Researcher: A small, disulfide-rich protein offers a binder little room, and its nonpolar side chains lie among charged ones. How can a binder cover the first kind while accommodating the second? The target is Bowman-Birk type proteinase inhibitor A-II from Arachis, and the design is a 94-residue minibinder.

Target sequence: EASSSSDDNVCCNGCLCDRRAPPYFECVCVDTFDHCPASCNSCVCTRSNPPQCRCTDKTQGRCPVTECRS

Starting binder: GPLGEELLLFEISEPEKVDEDKLKKFVDRVVKKLGKDVYAVAEKFYPEPGSTDTPALALIEIRIEAKDAEKVADKIRDALIKFAEKNGLKYEVQ

Here is the predicted structure of the unmutated complex.
């Protein structure tokens, strides 16, 4: 556990999940940013200025919530 | 491949008002009208019961495959806006 703490660069405040039974459910983080996070593979942004971007990667199980930078 | 991909994000701020069957039937009808080479799947994500930190919203994610997927997505987006307004849903679209 201690050895993996240095890679926590994604924080999710808004985690939404589908309603499939464990372990099959998937979740998505609905947090928005003015850019696509570097760790995100699939990202959707509005055309606004500044853009509102959201990572659309799915997680198996609940979104990571270990550390959120304020 | 020869088909493009697009993703529509549709947020409903009152998850309890989402009629999943009605929404699915609506999306299926819109997709069918757009042509044989248009495919779309809607996925729905909700707050976990009992969570106090999760926003009170439902996310409807529509994954689209079509030859001109961007134009198809625009058409589906416009149709969903009209659906939401007709059904009294509070929404945001990405």
């Amino acid at each position: 556990e201690a050895s993996s703490s240095s890679d926590d660069n994604v924080c999710c405040n808004g985690c939404l999940c589908d309603r499939r039974a464990p372990p099959y459910f998937e979740c998505v983080c609905v947090d928005t940013f003015d850019h696509c996070p570097a760790s995100c593979n699939s990202c959707v942004c509005t055309r606004s200025n500044p853009p509102q971007c959201r990572c659309t990667d799915k997680t198996q199980g609940r979104c990571p919530v270990t550390e959120c930078r304020s | 491949g020869p088909l493009g991909e697009e993703l529509l994000l549709f947020e409903i701020s009152e998850p309890e008002k989402v009629d999943e069957d009605k929404l699915k039937k609506f999306v299926d009808r819109v997709v069918k009208k757009l042509g044989k080479d248009v495919y779309a799947v809607a996925e729905k994500f909700y707050p976990e019961p009992g969570s106090t930190d999760t926003p009170a919203l439902a996310l409807i994610e529509i994954r689209i495959e079509a030859k001109d997927a961007e134009k198809v997505a625009d058409k589906i987006r416009d149709a969903l806006i009209k659906f939401a307004e007709k059904n009294g849903l509070k929404y945001e679209v990405q």

Modeller: Each step edits the incumbent, the best design so far, and is compared with it. All structures and changes in binding here are computed, with no measurement to confirm them.

Researcher: What does L7I do, in the binder's first strand?

Modeller: It is predicted to improve binding and is carried forward. Leucine lies against target T56, whereas isoleucine meets target V44, plausibly a better partner for a branched, nonpolar side chain.

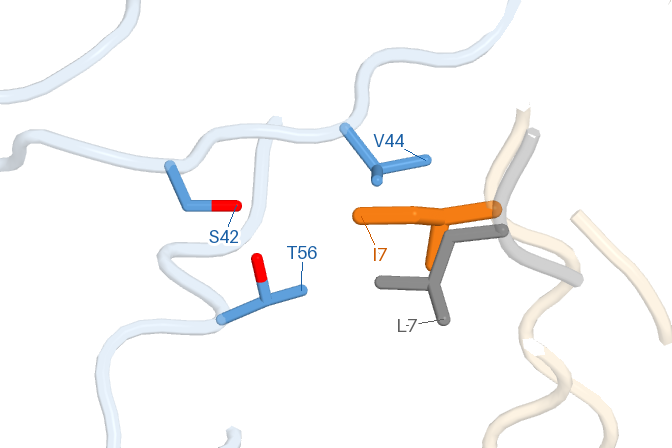
L7I near target S42, V44 and T56, with the old side chain gray, the new one orange and target residues blue. The close-ups each come from a single predicted structure, whose polar contacts are dashed; the text goes by what most predictions agree on, which may be fewer bonds.

Researcher: And shortening that residue with I7V?

Modeller: The edit is predicted to be neutral, so I7 stays. Valine still reaches target V44, which may be all this position needs. Elsewhere, binder L59 gains contact with target V30 and binder R63 a hydrogen bond to target T56, without evident benefit.

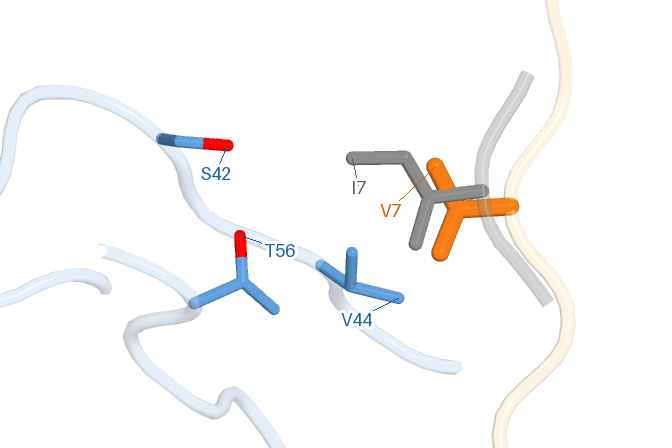
I7V beside target S42, V44 and T56.

Researcher: How about E11W with P47V?

Modeller: That pair ranks far worse. In the incumbent, binder E11 forms a salt bridge with target R54, and the binder's loop residue P47 rests on target L16. The variant cannot be placed reliably on the target. Losing the charge or the rigid proline could be responsible.

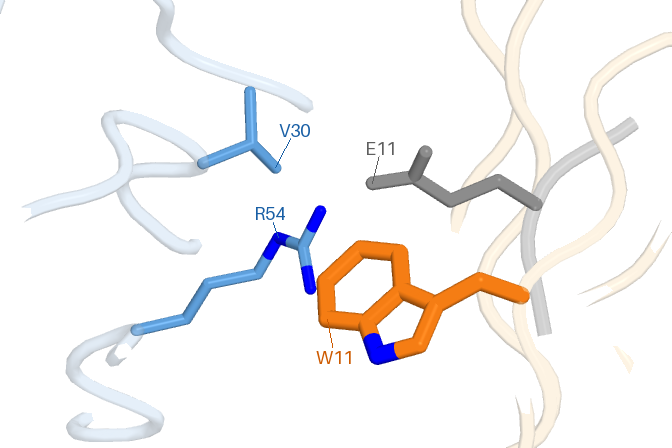
E11W with target V30 and R54.

Researcher: What happens with F45T and D53N?

Modeller: They are predicted to impair binding severely, leaving no trustworthy model of the complex. F45, in the binder's second strand, spans target L16, C17, D18, C27, V28 and K58, while binder D53 only grazes target N13 from a loop. Threonine could hardly cover the ring's footprint, making it the likelier cause, though this step does not isolate it.

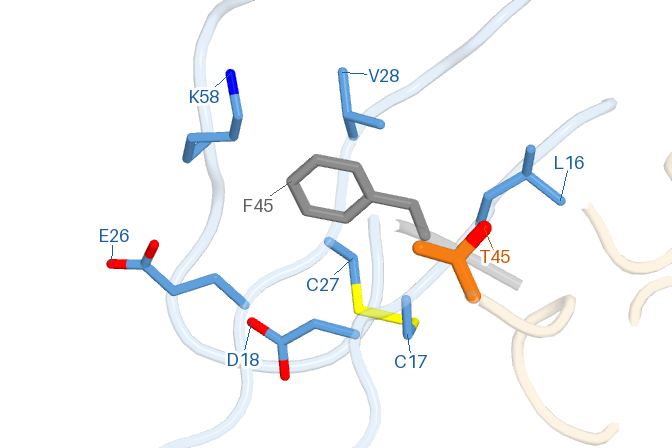
F45T laid onto the incumbent's pose, among target L16, C17, D18, E26, C27, V28 and K58.

Researcher: And Y46L together with P47M?

Modeller: The combination is predicted to be strongly deleterious. Binder Y46 makes a backbone-to-backbone hydrogen bond with target C17 and leans on target R19, and P47 meets target L16. The variant's placement is too uncertain to assign contacts. Leucine can make the same backbone bond, so lost side-chain packing or an altered loop shape may be involved.

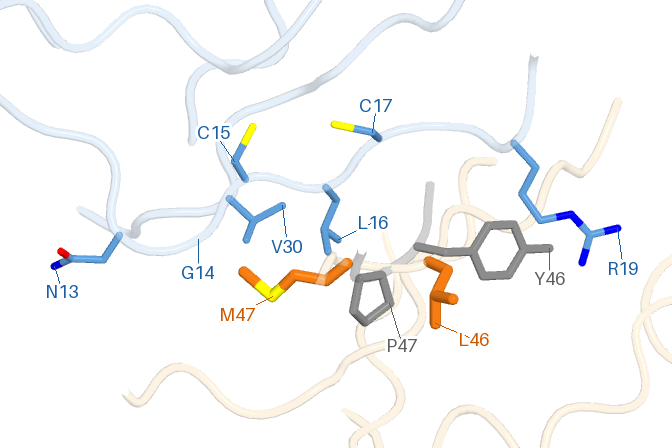
Y46L and P47M with target N13, G14, C15, L16, C17, R19 and V30.

Researcher: Where does I7T plus F45W land?

Modeller: It ranks worse. Threonine keeps the contact with target V44, and tryptophan keeps phenylalanine's partners while adding target E26. A hydroxyl against valine may be costly, or the larger ring may fit awkwardly; the two effects cannot be separated here.

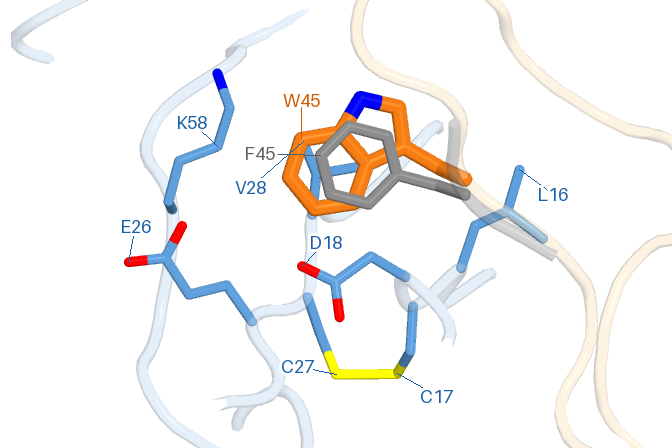
F45W among target L16, C17, D18, E26, C27, V28 and K58.

Researcher: Does E48D, in the binder's loop, matter?

Modeller: It ranks about the same, and E48 is retained. Aspartate loses glutamate's packing against target C17 and R62 but preserves the salt bridge to R62, suggesting that charge counts for more than length here.

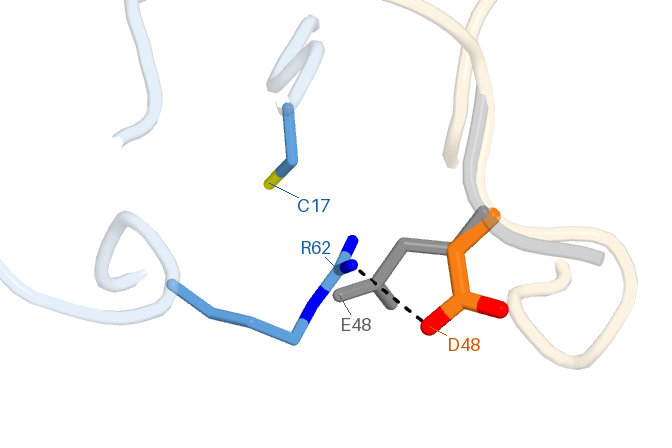
E48D beside target C17 and R62.

Researcher: What about the loop edits D53N and L57I?

Modeller: Together they are predicted to be beneficial, and both enter the incumbent. Binder N53 brushes target G14 as well as N13, and I57 sits against target L16 as leucine did. A salt bridge from binder E20 to target R19 disappears. These contacts do not explain the gain, and neither edit can take sole credit.

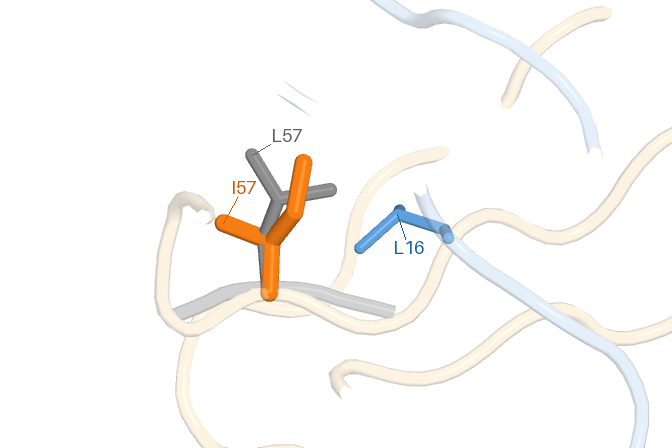
L57I next to target L16.

Researcher: How does F45Y compare?

Modeller: Predicted binding is essentially unchanged, so F45 remains. Either ring covers target L16, C17, D18, V28 and K58, so the site appears to tolerate the hydroxyl. Binder E43 also ceases to lie near the like-charged target E26, with no net gain.

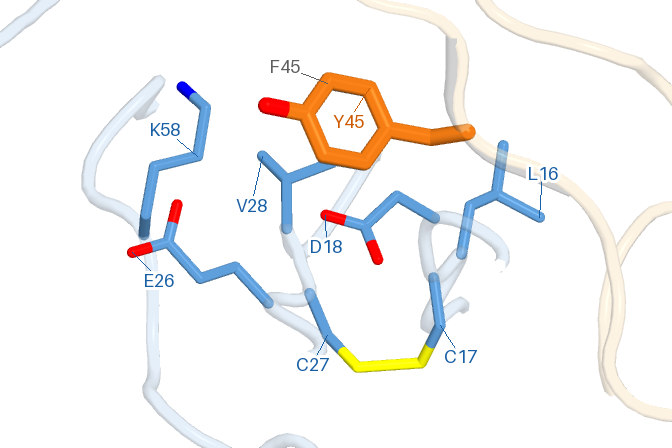
F45Y among target L16, C17, D18, E26, C27, V28 and K58.

Researcher: And reversing a charge with E11R?

Modeller: That is predicted to impair binding. The salt bridge from the first strand to target R54 gives way to neighbouring positive charges. Because the edit stands alone, it supports a preference for an acid here.

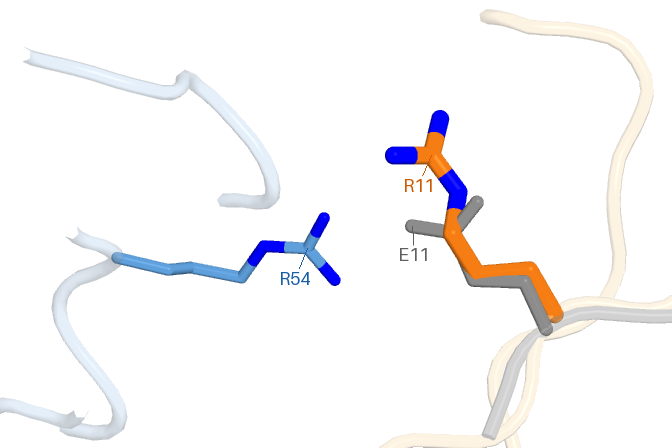
E11R beside target R54.

Researcher: What comes of L9F with E43D?

Modeller: This variant ranks worse. Phenylalanine touches the same target residues as leucine: V44, R54 and T56. Binder D43 no longer sits near target E26 and finds no steady partner. Easing that repulsion would be expected to help, so the ring's bulk is suspect, but the contacts do not settle it.

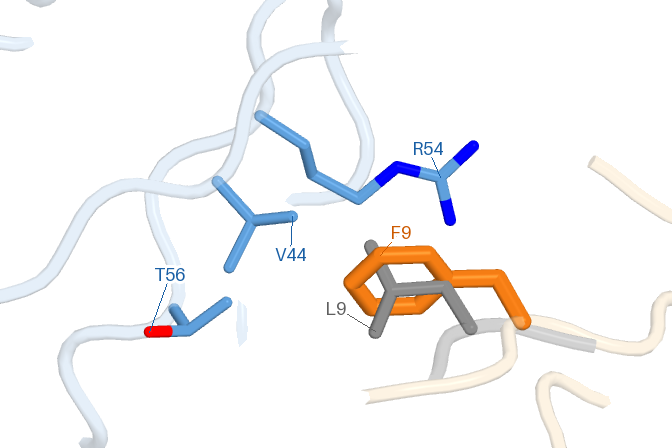
L9F with target V44, R54 and T56.

Researcher: And L59W, in the binder's third strand?

Modeller: It is predicted to be deleterious. Leucine only skims target L16, V28, V30 and R54; tryptophan presses against all of them and T56. Binder E20 also regains its bridge to target R19, and binder F45 reaches target C27. The added contact does not account for the result, though crowding might.

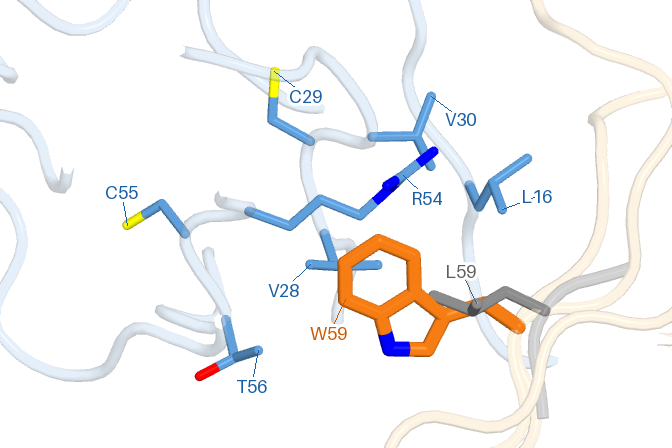
L59W among target L16, V28, C29, V30, R54, C55 and T56.

Researcher: What do E43R and K44V do in the second strand?

Modeller: They are predicted to improve binding, and both are kept. Where glutamate faced the like charge of target E26, arginine forms salt bridges with target D18 and E26, although it also nears target R20. Binder position 44 has only glancing contact with target C17 and D18 before and after. Charge matching at 43 is the likely explanation, but the edits are not separated.

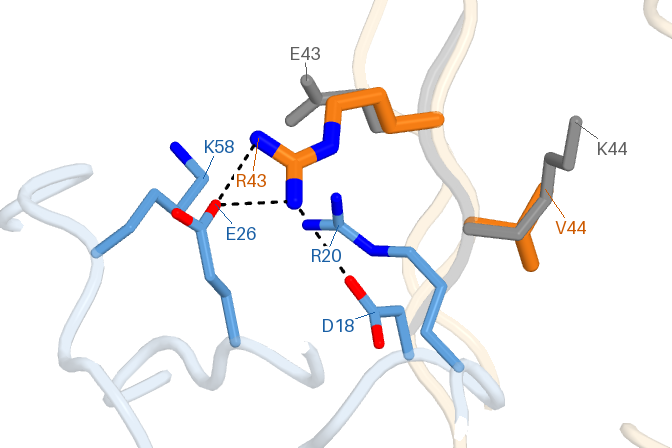
E43R and K44V with target D18, R20, E26 and K58.

Researcher: How does the loop edit T54S fare?

Modeller: It is predicted to be neutral, and T54 stays. Threonine's packing against target L16 is exchanged for a hydrogen bond to the backbone of target C15, while binder P55 picks up contact with L16. These changes may offset one another.

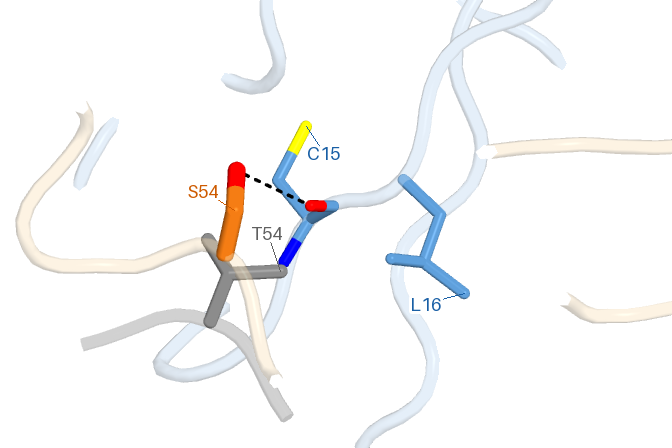
T54S near target C15 and L16.

Researcher: And A58V with Q94Y?

Modeller: The pair ranks worse. Binder position 58, in the third strand, loses its faint contact with target L16. At the binder's C-terminus, tyrosine still meets target R54 and adds T46, but gives up glutamine's hydrogen bond to the backbone of target Q52. Binder T54 gains contact with target G14. The lost bond may matter, as may valine's extra bulk.

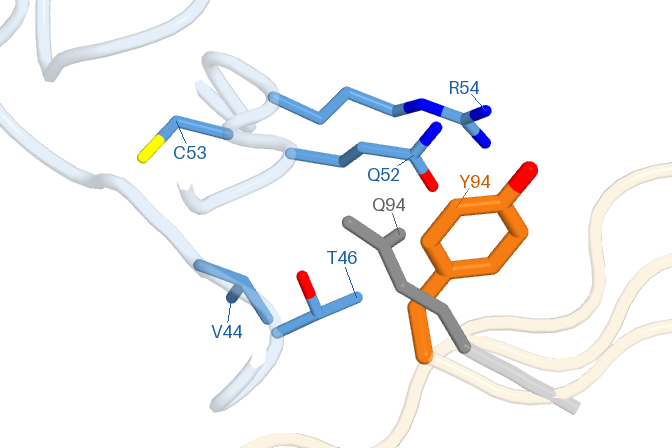
Q94Y with target V44, T46, Q52, C53 and R54.

Researcher: What about F45L and Q94K?

Modeller: They rank far worse, and no dependable binding arrangement emerges. The edits remove both the ring lying across target L16, C17, D18, V28 and K58 and the glutamine bonded to target Q52. Leucine may cover too little, and lysine may be repelled by target R54.

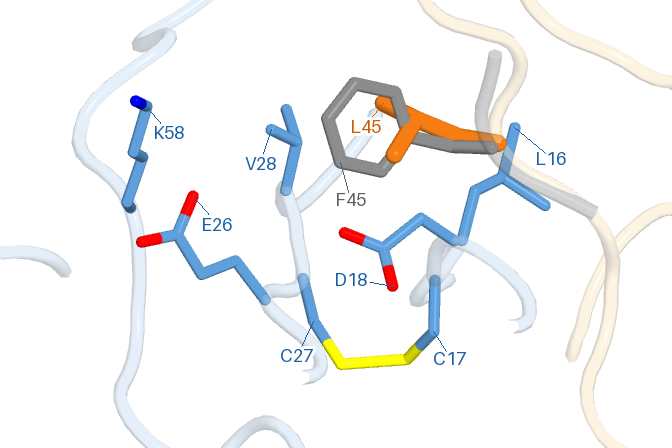
F45L among target L16, C17, D18, E26, C27, V28 and K58.

Researcher: Which design ranks best overall?

Modeller: The one carrying L7I, E43R, K44V, D53N and L57I. It ranks far better than the start, and its interface is predicted with confidence.

Its sequence: GPLGEEILLFEISEPEKVDEDKLKKFVDRVVKKLGKDVYAVARVFYPEPGSTNTPAIALIEIRIEAKDAEKVADKIRDALIKFAEKNGLKYEVQ

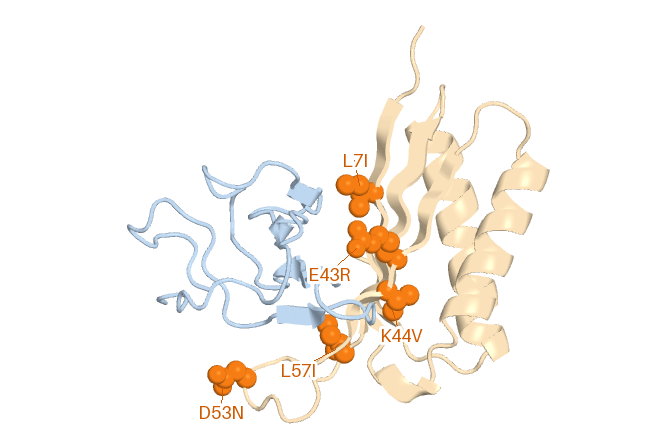
The whole final complex, with the target pale blue, the binder pale orange and side chains that differ from the start as orange spheres.

Researcher: So what does this target want from a binder?

Modeller: The predictions favor phenylalanine or tyrosine at binder position 45, over target L16 and V28, beside the backbone bond from binder Y46 to target C17. Binder P47, T54 and I57 gather around that same leucine. Facing target V44, they favor isoleucine or valine at binder position 7, with leucine retained at 9.

Around this core they favor complementary polar groups: glutamate at 11 for target R54, either acid at 48 for target R62, probably arginine at 43 for target D18 and E26, and perhaps glutamine at 94 for the backbone of target Q52. Binder E61 also pairs with target K58, though no step probes it.

They disfavor arginine at 11 and tryptophan at 59, despite its wider contact. Variants that lose the ring at 45 or the proline at 47 rank far worse, always alongside another edit, so both are prudent to keep.